Designing a small helical binder for a DUF302 domain

How does a small protein grip a surface that is mostly polar? This site, on a bacterial DUF302 domain-containing protein, is largely helical and offers a few hydrophobic side chains among many charged and hydrogen-bonding ones. Water already satisfies those polar groups, so a binder must cover exposed carbon without stranding them. All structures and outcomes here are computed by a model, and none is measured.

The target: MEEYKGFSITTEIGADISKVTSALNTILLKNGFRVIKKTDLSKEIMKDISIKWLKYHIWDIIDAEITYKILSINKYGGTFTPIRILIYEKGDNTIISVIDPRLAARLIDNPTIIELAQEMGDRIKNALAEIENKFK

The starting binder, 70 residues in three helices: FEDKLIYRMRLLAREVQERLANGDDDPEAMADLKEAFADLGPEYIKKMGGKDSSAARREVKELFEEAVNQ

This is the structural model for those sequences.
């Protein structure tokens, strides 16, 4: 697991994307996140410009209680929750990448929102460590 | 709000029930969900053991049986 300049949390999993997405869904639930939207981005690109591309998925996830608390304080929290997870092919492996929610929360500069984003960031790191261990 | 561990187990149980209702019973996915229950259930019972452990055990048992026997 690698953090890119405090911006994103990224890991490369030695398994095909269908196995990784199935396992990730369960691991997210175990960590209190629910996937509320799944987007097949390569399919959407194919629809508009007829380019066959690598498999690239975007998942939007929430912790319902934390999302409710953040949006009750500031409706602009909707710019960083639901949290966006990227899942895409790299050769025979799968990349999982997610923005660190703590970064976006600091831009709002509310101590409660920062603390809630800290909790989400920690649980996301735990979920990514779990999926790394599953496919060791 | 609900206890975090019981909430997570409820999310897992809902996922099992939704998959079964849709005819989506991929054995590997179902095994992963059952394993996640096995990881969380004892943690919840241990945390609640000094207060009302028999009620906590029944609640976890009901969620687990519901998820497994669907």
């Amino acid at each position: 697991m690698e953090e890119y300049k405090g911006f994103s949390i990224t890991t490369e999993i030695g398994a095909d994307i269908s196995k990784v997405t199935s396992a990730l869904n369960t691991i997210l639930l175990k960590n209190g996140f629910r996937v509320i939207k799944k987007t097949d981005l390569s399919k959407e690109i194919m629809k508009d410009i007829s380019i066959k591309w690598l498999k690239y998925h975007i998942w939007d996830i929430i912790d319902a209680e934390i999302t409710y608390k953040i949006l009750s304080i500031n409706k602009y929290g909707g710019t960083f929750t639901p949290i966006r997870i990227l899942i895409y092919e790299k050769g025979d492996n799968t990349i999982i990448s997610v923005i660190d929610p703590r970064l976006a929360a600091r831009l709002i500069d509310n101590p409660t929102i920062i603390e809630l984003a800290q909790e989400m960031g920690d649980r996301i790191k735990n979920a990514l460590a779990e999926i790394e261990n599953k496919f060791k | 709000f609900e206890d975090k561990l019981i909430y997570r187990m409820r999310l897992l149980a809902r996922e099992v029930q939704e998959r079964l209702a849709n005819g989506d019973d991929d054995p590997e996915a179902m095994a992963d969900l059952k394993e996640a229950f096995a990881d969380l259930g004892p943690e919840y019972i241990k945390k609640m053991g000094g207060k009302d452990s028999s009620a906590a055990r029944r609640e976890v048992k009901e969620l687990f049986e519901e998820a497994v026997n669907q």

Each step mutates the working design, the best so far, and is compared with it.

Step 1. The binder takes phenylalanine in place of Leu11, glutamine in place of Asp39 and histidine in place of Leu40. Leu11, on helix 1, rests against target Leu29 and Gly32. On helix 2, Asp39 and Leu40 lie against target Lys30, and Asp39 forms a salt bridge with it. Once this variant is adopted, the binder is predicted to bind far more loosely. No reliable docked structure emerges. A bulkier ring and a lost charge pair are both plausible causes, and the starting design stays.

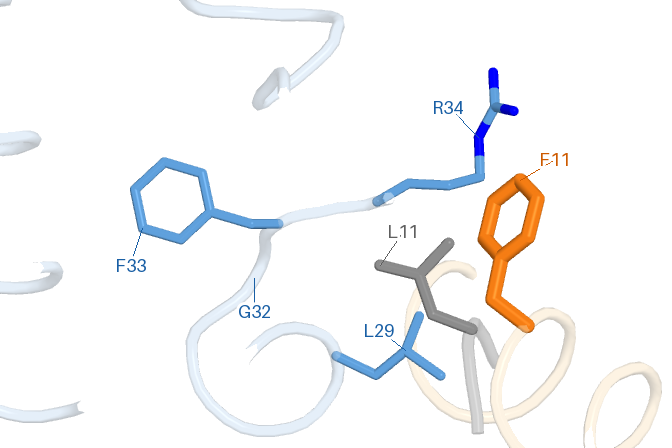
Phenylalanine in place of binder Leu11 near target Leu29, Gly32, Phe33 and Arg34, with the old side chain gray, the new one orange and the target's residues blue. The close-ups each come from a single predicted structure, whose polar contacts are dashed; some don't hold up in repeat predictions, and the text doesn't count them.

Step 2. Valine goes in place of binder Ala29, which grazes target Ser22 and Thr26 from helix 2, and lysine in place of Arg57, which has no lasting target contact from helix 3. With these in place, predicted binding stays about level. Val29 only brushes Ser22, and binder Asp32 stops leaning on Thr26. Modest changes outside the main contact patch seem tolerated, but neither is kept.

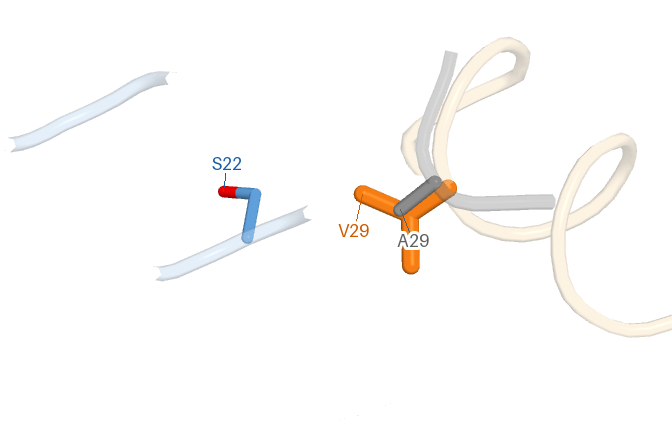
Valine in place of binder Ala29, beside target Ser22.

Step 3. Helix 2 receives aspartate in place of Glu28, glutamate in place of Asp32 and tyrosine in place of Ala36. Glu28 makes no steady contact, Asp32 touches target Thr26 and pairs with Lys134, and Ala36 sits against Lys30. The predicted outcome for binding is a steep decline, with no dependable placement on the target. Both charges are preserved, so size is the suspect: a tyrosine may not fit where a methyl group did. The mutations are dropped.

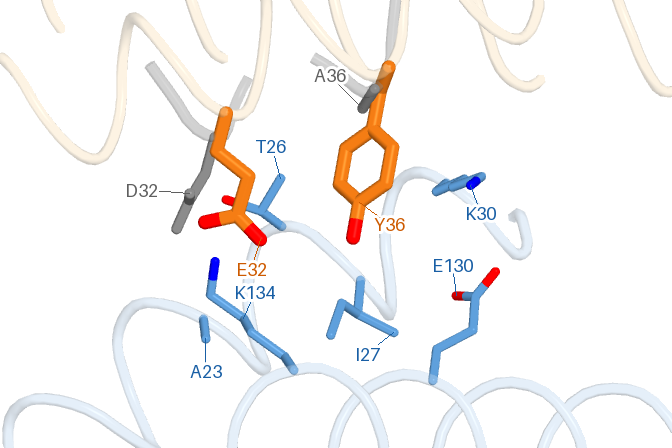
Glutamate in place of binder Asp32 and tyrosine in place of Ala36, with target residues including Thr26, Lys30 and Lys134.

Step 4. Histidine in place of binder Ala29, which skims target Ser22 and Thr26, and glutamate in place of Asp39, the partner of target Lys30: a worse predicted binder, which is set aside. His29 packs against Ser22 and hydrogen-bonds to it. Glu39 keeps the salt bridge but no longer lies along Lys30, and binder Leu11 loses target Leu29. The new hydrogen bond apparently does not repay the lost packing.

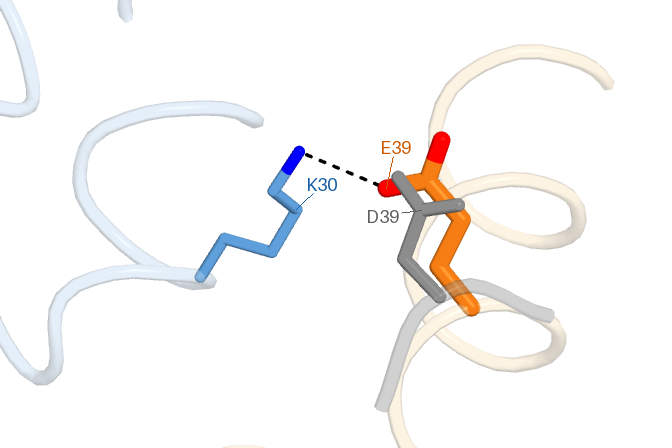
Glutamate in place of binder Asp39, beside target Lys30.

Step 5. The binder takes tyrosine in place of Arg8 and glutamate in place of Asp32, the partner of target Lys134. Arg8, on helix 1, lies across target Lys30, Asn31 and Gly32, close to the like charge of Arg123. When it comes to this pair, predicted binding gets much worse, and the docking becomes uncertain. Any relief of repulsion may be outweighed by losing arginine's flexible fit, though Glu32 also appeared in step 3 and could be responsible. Neither is kept.

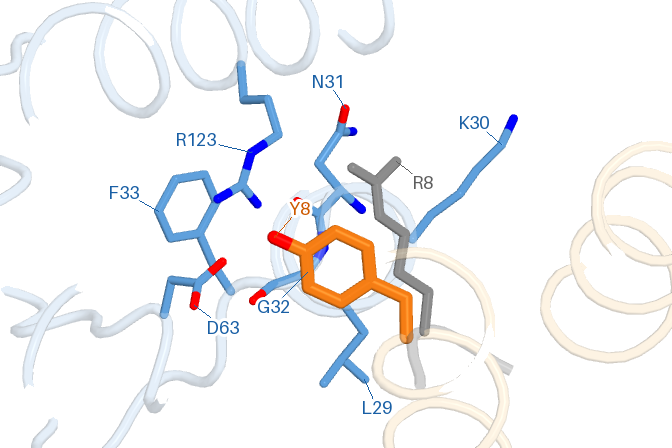
Tyrosine in place of binder Arg8, overlaid on the earlier design's pose, with target residues including Lys30, Asn31, Gly32 and Arg123.

Step 6. Phenylalanine goes in place of binder Leu11, which covers target Leu29 and Gly32, arginine in place of Asp32 and tryptophan in place of Asp39. The two aspartates pair with target Lys134 and Lys30, respectively. Once these are adopted, the binder is expected to hold far more loosely, and no convincing complex forms. Both salt bridges lose their acid and a positive charge now faces Lys134, which probably contributes. The working design is unchanged.

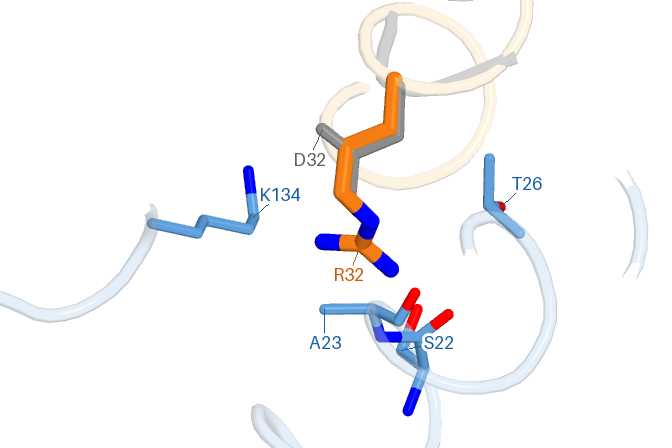
Arginine in place of binder Asp32, overlaid on the earlier design's pose, near target Ser22, Ala23, Thr26 and Lys134.

Step 7. Aspartate goes in place of binder Glu15, which hydrogen-bonds to target Asn25 and touches Leu29 from helix 1, and histidine in place of Met48, which has no regular target contact. With both in place, modelled binding stays about level. Asp15 still touches Leu29 but loses the hydrogen bond, while binder Arg14 comes against target Arg34. That bond therefore seems dispensable, at least with an acid still here. The variant is not carried forward.

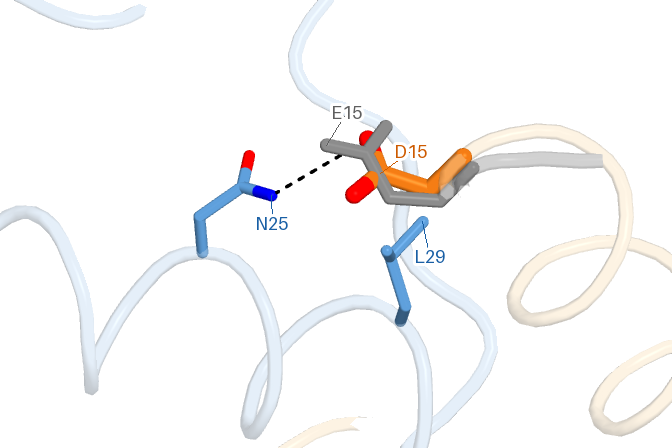
Aspartate in place of binder Glu15, near target Asn25 and Leu29.

Step 8. The binder takes isoleucine in place of Val16 in helix 1, valine in place of Ala29 and alanine in place of Gly49 in a loop. Only Ala29 reaches the target, lightly, at Ser22 and Thr26. The predicted outcome for binding is an improvement, and all three enter the working design. Contacts do not explain it: Val29 just grazes Ser22, Ile16 and Ala49 make no steady contact, and Asp32 loses Thr26. Since Val29 brought no evident gain in step 2, better internal packing or a stiffer loop is a reasonable guess.

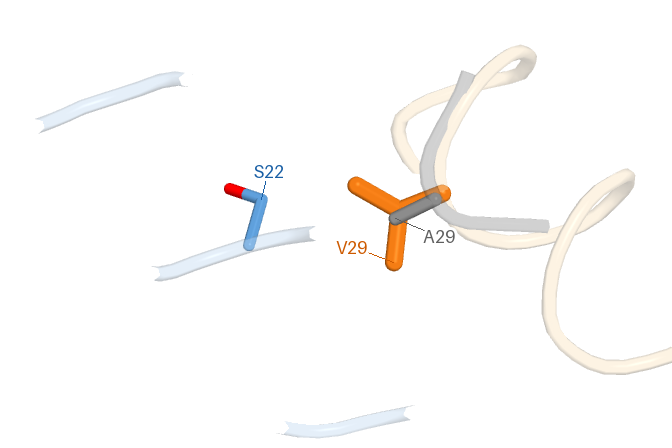
Valine in place of binder Ala29, shown with target Ser22.

Step 9. Asparagine in place of binder Arg8 and valine in place of Leu11, which between them cover target Leu29 through Gly32: a far worse predicted binder. It has no trustworthy pose and is discarded. Both new side chains are shorter and may fail to reach that stretch. Both also suit a helix less well.

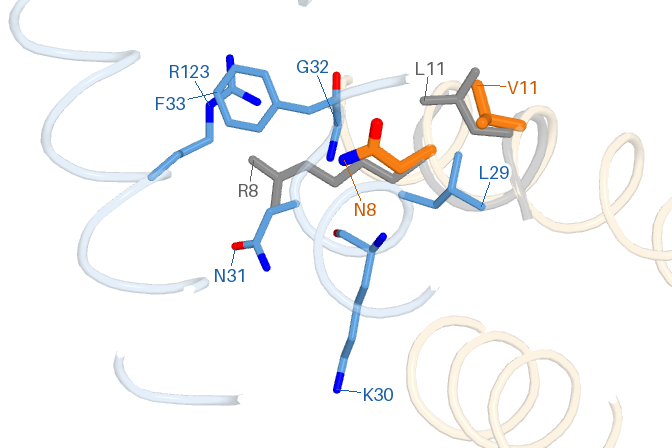
Asparagine in place of binder Arg8 and valine in place of Leu11, overlaid on the earlier design's pose, with target Leu29 through Phe33 and Arg123.

Step 10. Arginine goes in place of binder Tyr7, which brushes target Gly32 and Ala64, and leucine in place of Glu15, which meets Asn25 and Leu29. Here predicted binding gets much worse, and the pair is dropped. Arg7 forms a salt bridge with target Glu65, and Leu15 touches Leu29 without bonding to Asn25. Binder Arg8 trades its packing on Lys30 for a hydrogen bond to that residue's backbone, and Leu11 leaves Gly32. As in step 4, new polar links seem a poor exchange for close packing.

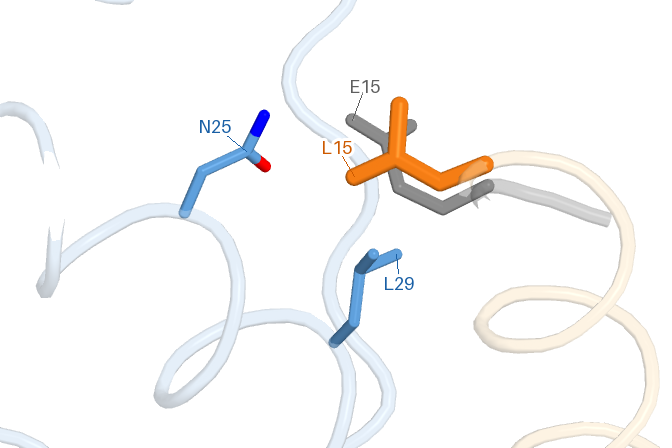
Leucine in place of binder Glu15, near target Asn25 and Leu29.

Step 11. Helix 1 receives tyrosine in place of Arg8, isoleucine in place of Leu11 and aspartate in place of Glu15, residues that contact target Asn25 and Leu29 through Gly32. Once they are adopted, the binder is predicted to bind far more loosely, with no settled position. Asp15 was tolerated in step 7, so suspicion falls on the ring at position 8 or the altered branching at 11. None is retained.

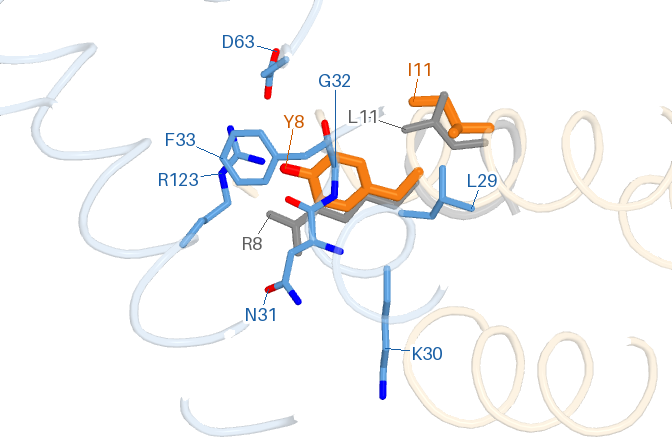
Tyrosine in place of binder Arg8 and isoleucine in place of Leu11, overlaid on the earlier design's pose, with target residues including Leu29 through Phe33.

Step 12. Lysine goes in place of binder Glu15, the partner of target Asn25 and Leu29, and threonine in place of Asp32, which pairs with Lys134. With these in place, computed binding falls sharply and the pose is unreliable. Removing two acids and adding a base probably suits this lysine-bearing surface badly. The working design stands.

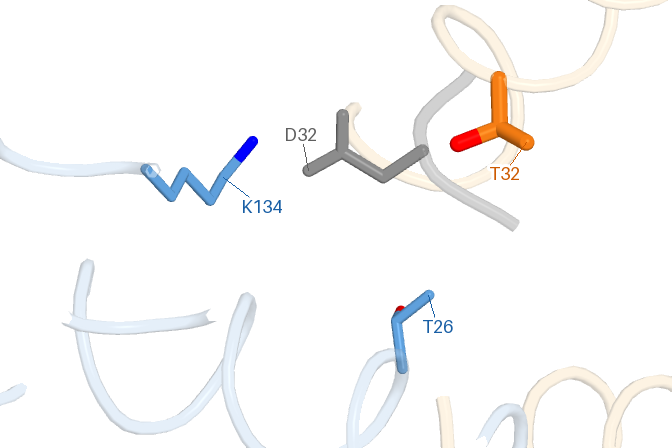
Threonine in place of binder Asp32, overlaid on the earlier design's pose, near target Thr26 and Lys134.

Step 13. The binder takes threonine in place of Phe1, phenylalanine in place of Leu11 and tyrosine in place of Glu15. Phe1, at the chain's tip, lies against target Glu65, Tyr68 and Lys69, while the other two flank Leu29. The predicted outcome is a large decline, without a credible complex, so the variant is abandoned. Threonine offers less surface than Phe1, and two rings may crowd Leu29.

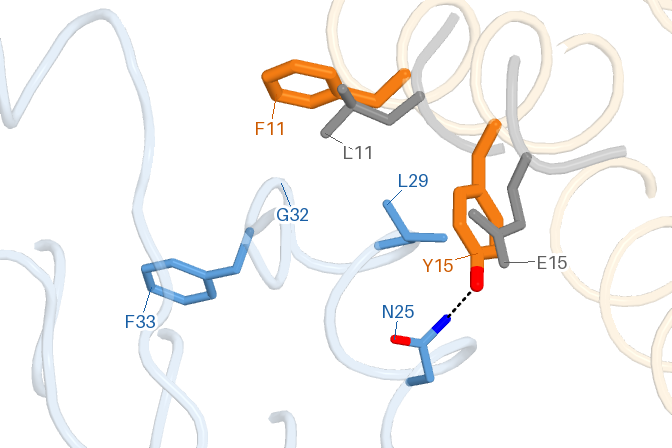
Phenylalanine in place of binder Leu11 and tyrosine in place of Glu15, near target Asn25, Leu29, Gly32 and Phe33.

Step 14. Proline in place of binder Lys4, which barely reaches target Glu119, and proline in place of Ser53, which makes no steady contact: a better predicted binder, and the new working design. Neither proline has a lasting target contact. They sit near the starts of helices 1 and 3, where proline can restrict the backbone without breaking helical hydrogen bonds. A more rigid binder is a possible explanation, though neither can be credited alone.

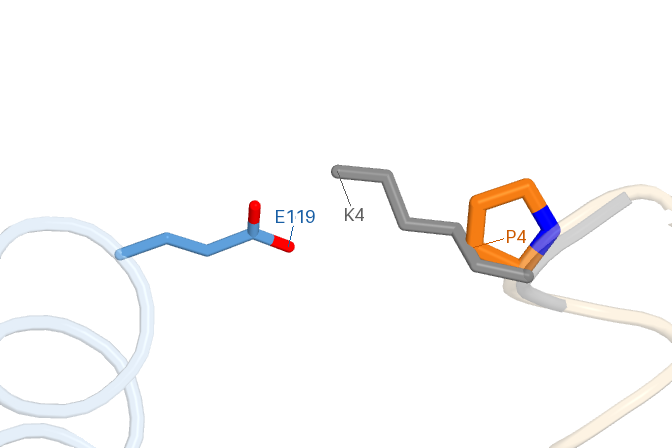
Proline in place of binder Lys4, with target Glu119.

Step 15. Leucine goes in place of binder Arg8, arginine in place of Glu15 and serine in place of Ala36. Arg8 and Ala36 both touch target Lys30, and Glu15 meets Asn25 and Leu29. For this set, predicted binding gets far worse, and the binder cannot be placed with confidence. Leucine lacks arginine's reach, position 15 reverses charge, and serine puts a hydroxyl into a packing contact. Any of these could matter, and all are dropped.

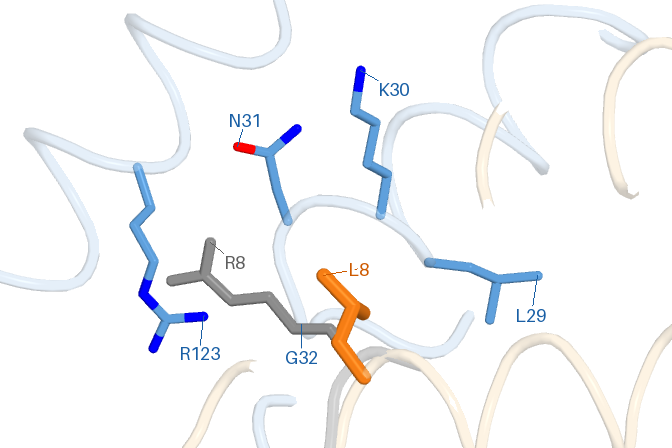
Leucine in place of binder Arg8, overlaid on the earlier design's pose, near target Leu29 through Gly32 and Arg123.

Step 16. The binder takes tyrosine in place of Phe1, tyrosine in place of Leu11 and methionine in place of Arg19. Phe1 now rests on target Glu65 and Lys69, Leu11 on Leu29 and Gly32, and Arg19 skims Asn25. Once this variant is adopted, the binder is expected to bind far more loosely, with no clear docking. As in every variant that replaces Leu11, a poorer fit there is plausible but not isolated. The mutations are not kept.

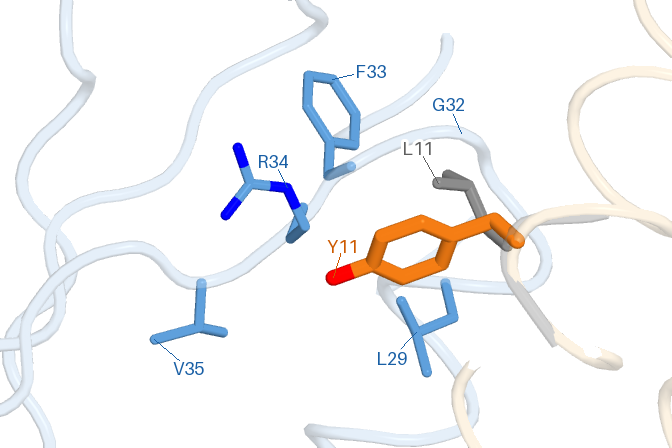
Tyrosine in place of binder Leu11, overlaid on the earlier design's pose, near target Leu29 and Gly32 through Val35.

The best design overall comes from step 14 and carries Pro4, Ile16, Val29, Ala49 and Pro53. It is predicted to bind far better than the start, with a confidently modelled interface.

Its sequence: FEDPLIYRMRLLAREIQERLANGDDDPEVMADLKEAFADLGPEYIKKMAGKDPSAARREVKELFEEAVNQ

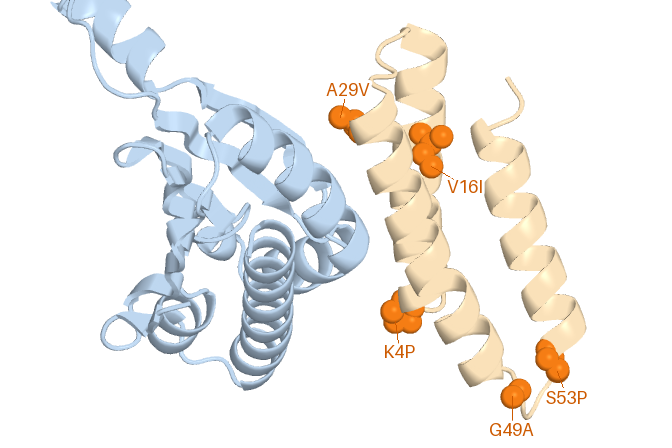
The final complex, with the target pale blue, the binder pale orange and the side chains that differ from the start as orange spheres.

What does this target want? The predictions favor close, aliphatic packing around its Leu29, Lys30 and Gly32, supplied by binder Leu11, Leu12, Leu40 and the small Ala36, with Leu33 against target Thr26. They favor a long, flexible arginine at position 8, despite nearby target Arg123, and aspartates at 32 and 39 facing target Lys134 and Lys30. Position 15 accepts either acid, and Phe1 adds contact with target Glu65 and Lys69. These preferences are inferred from mutations made in groups, and binder Leu12 and Leu33 are never varied.

The predictions discourage rings or beta-branched residues at position 11, bulk at 36, loss of the interface acids, and polar bonds gained at the cost of packing. They favor preserving the contact face and seeking gains in the helices and loops that support it.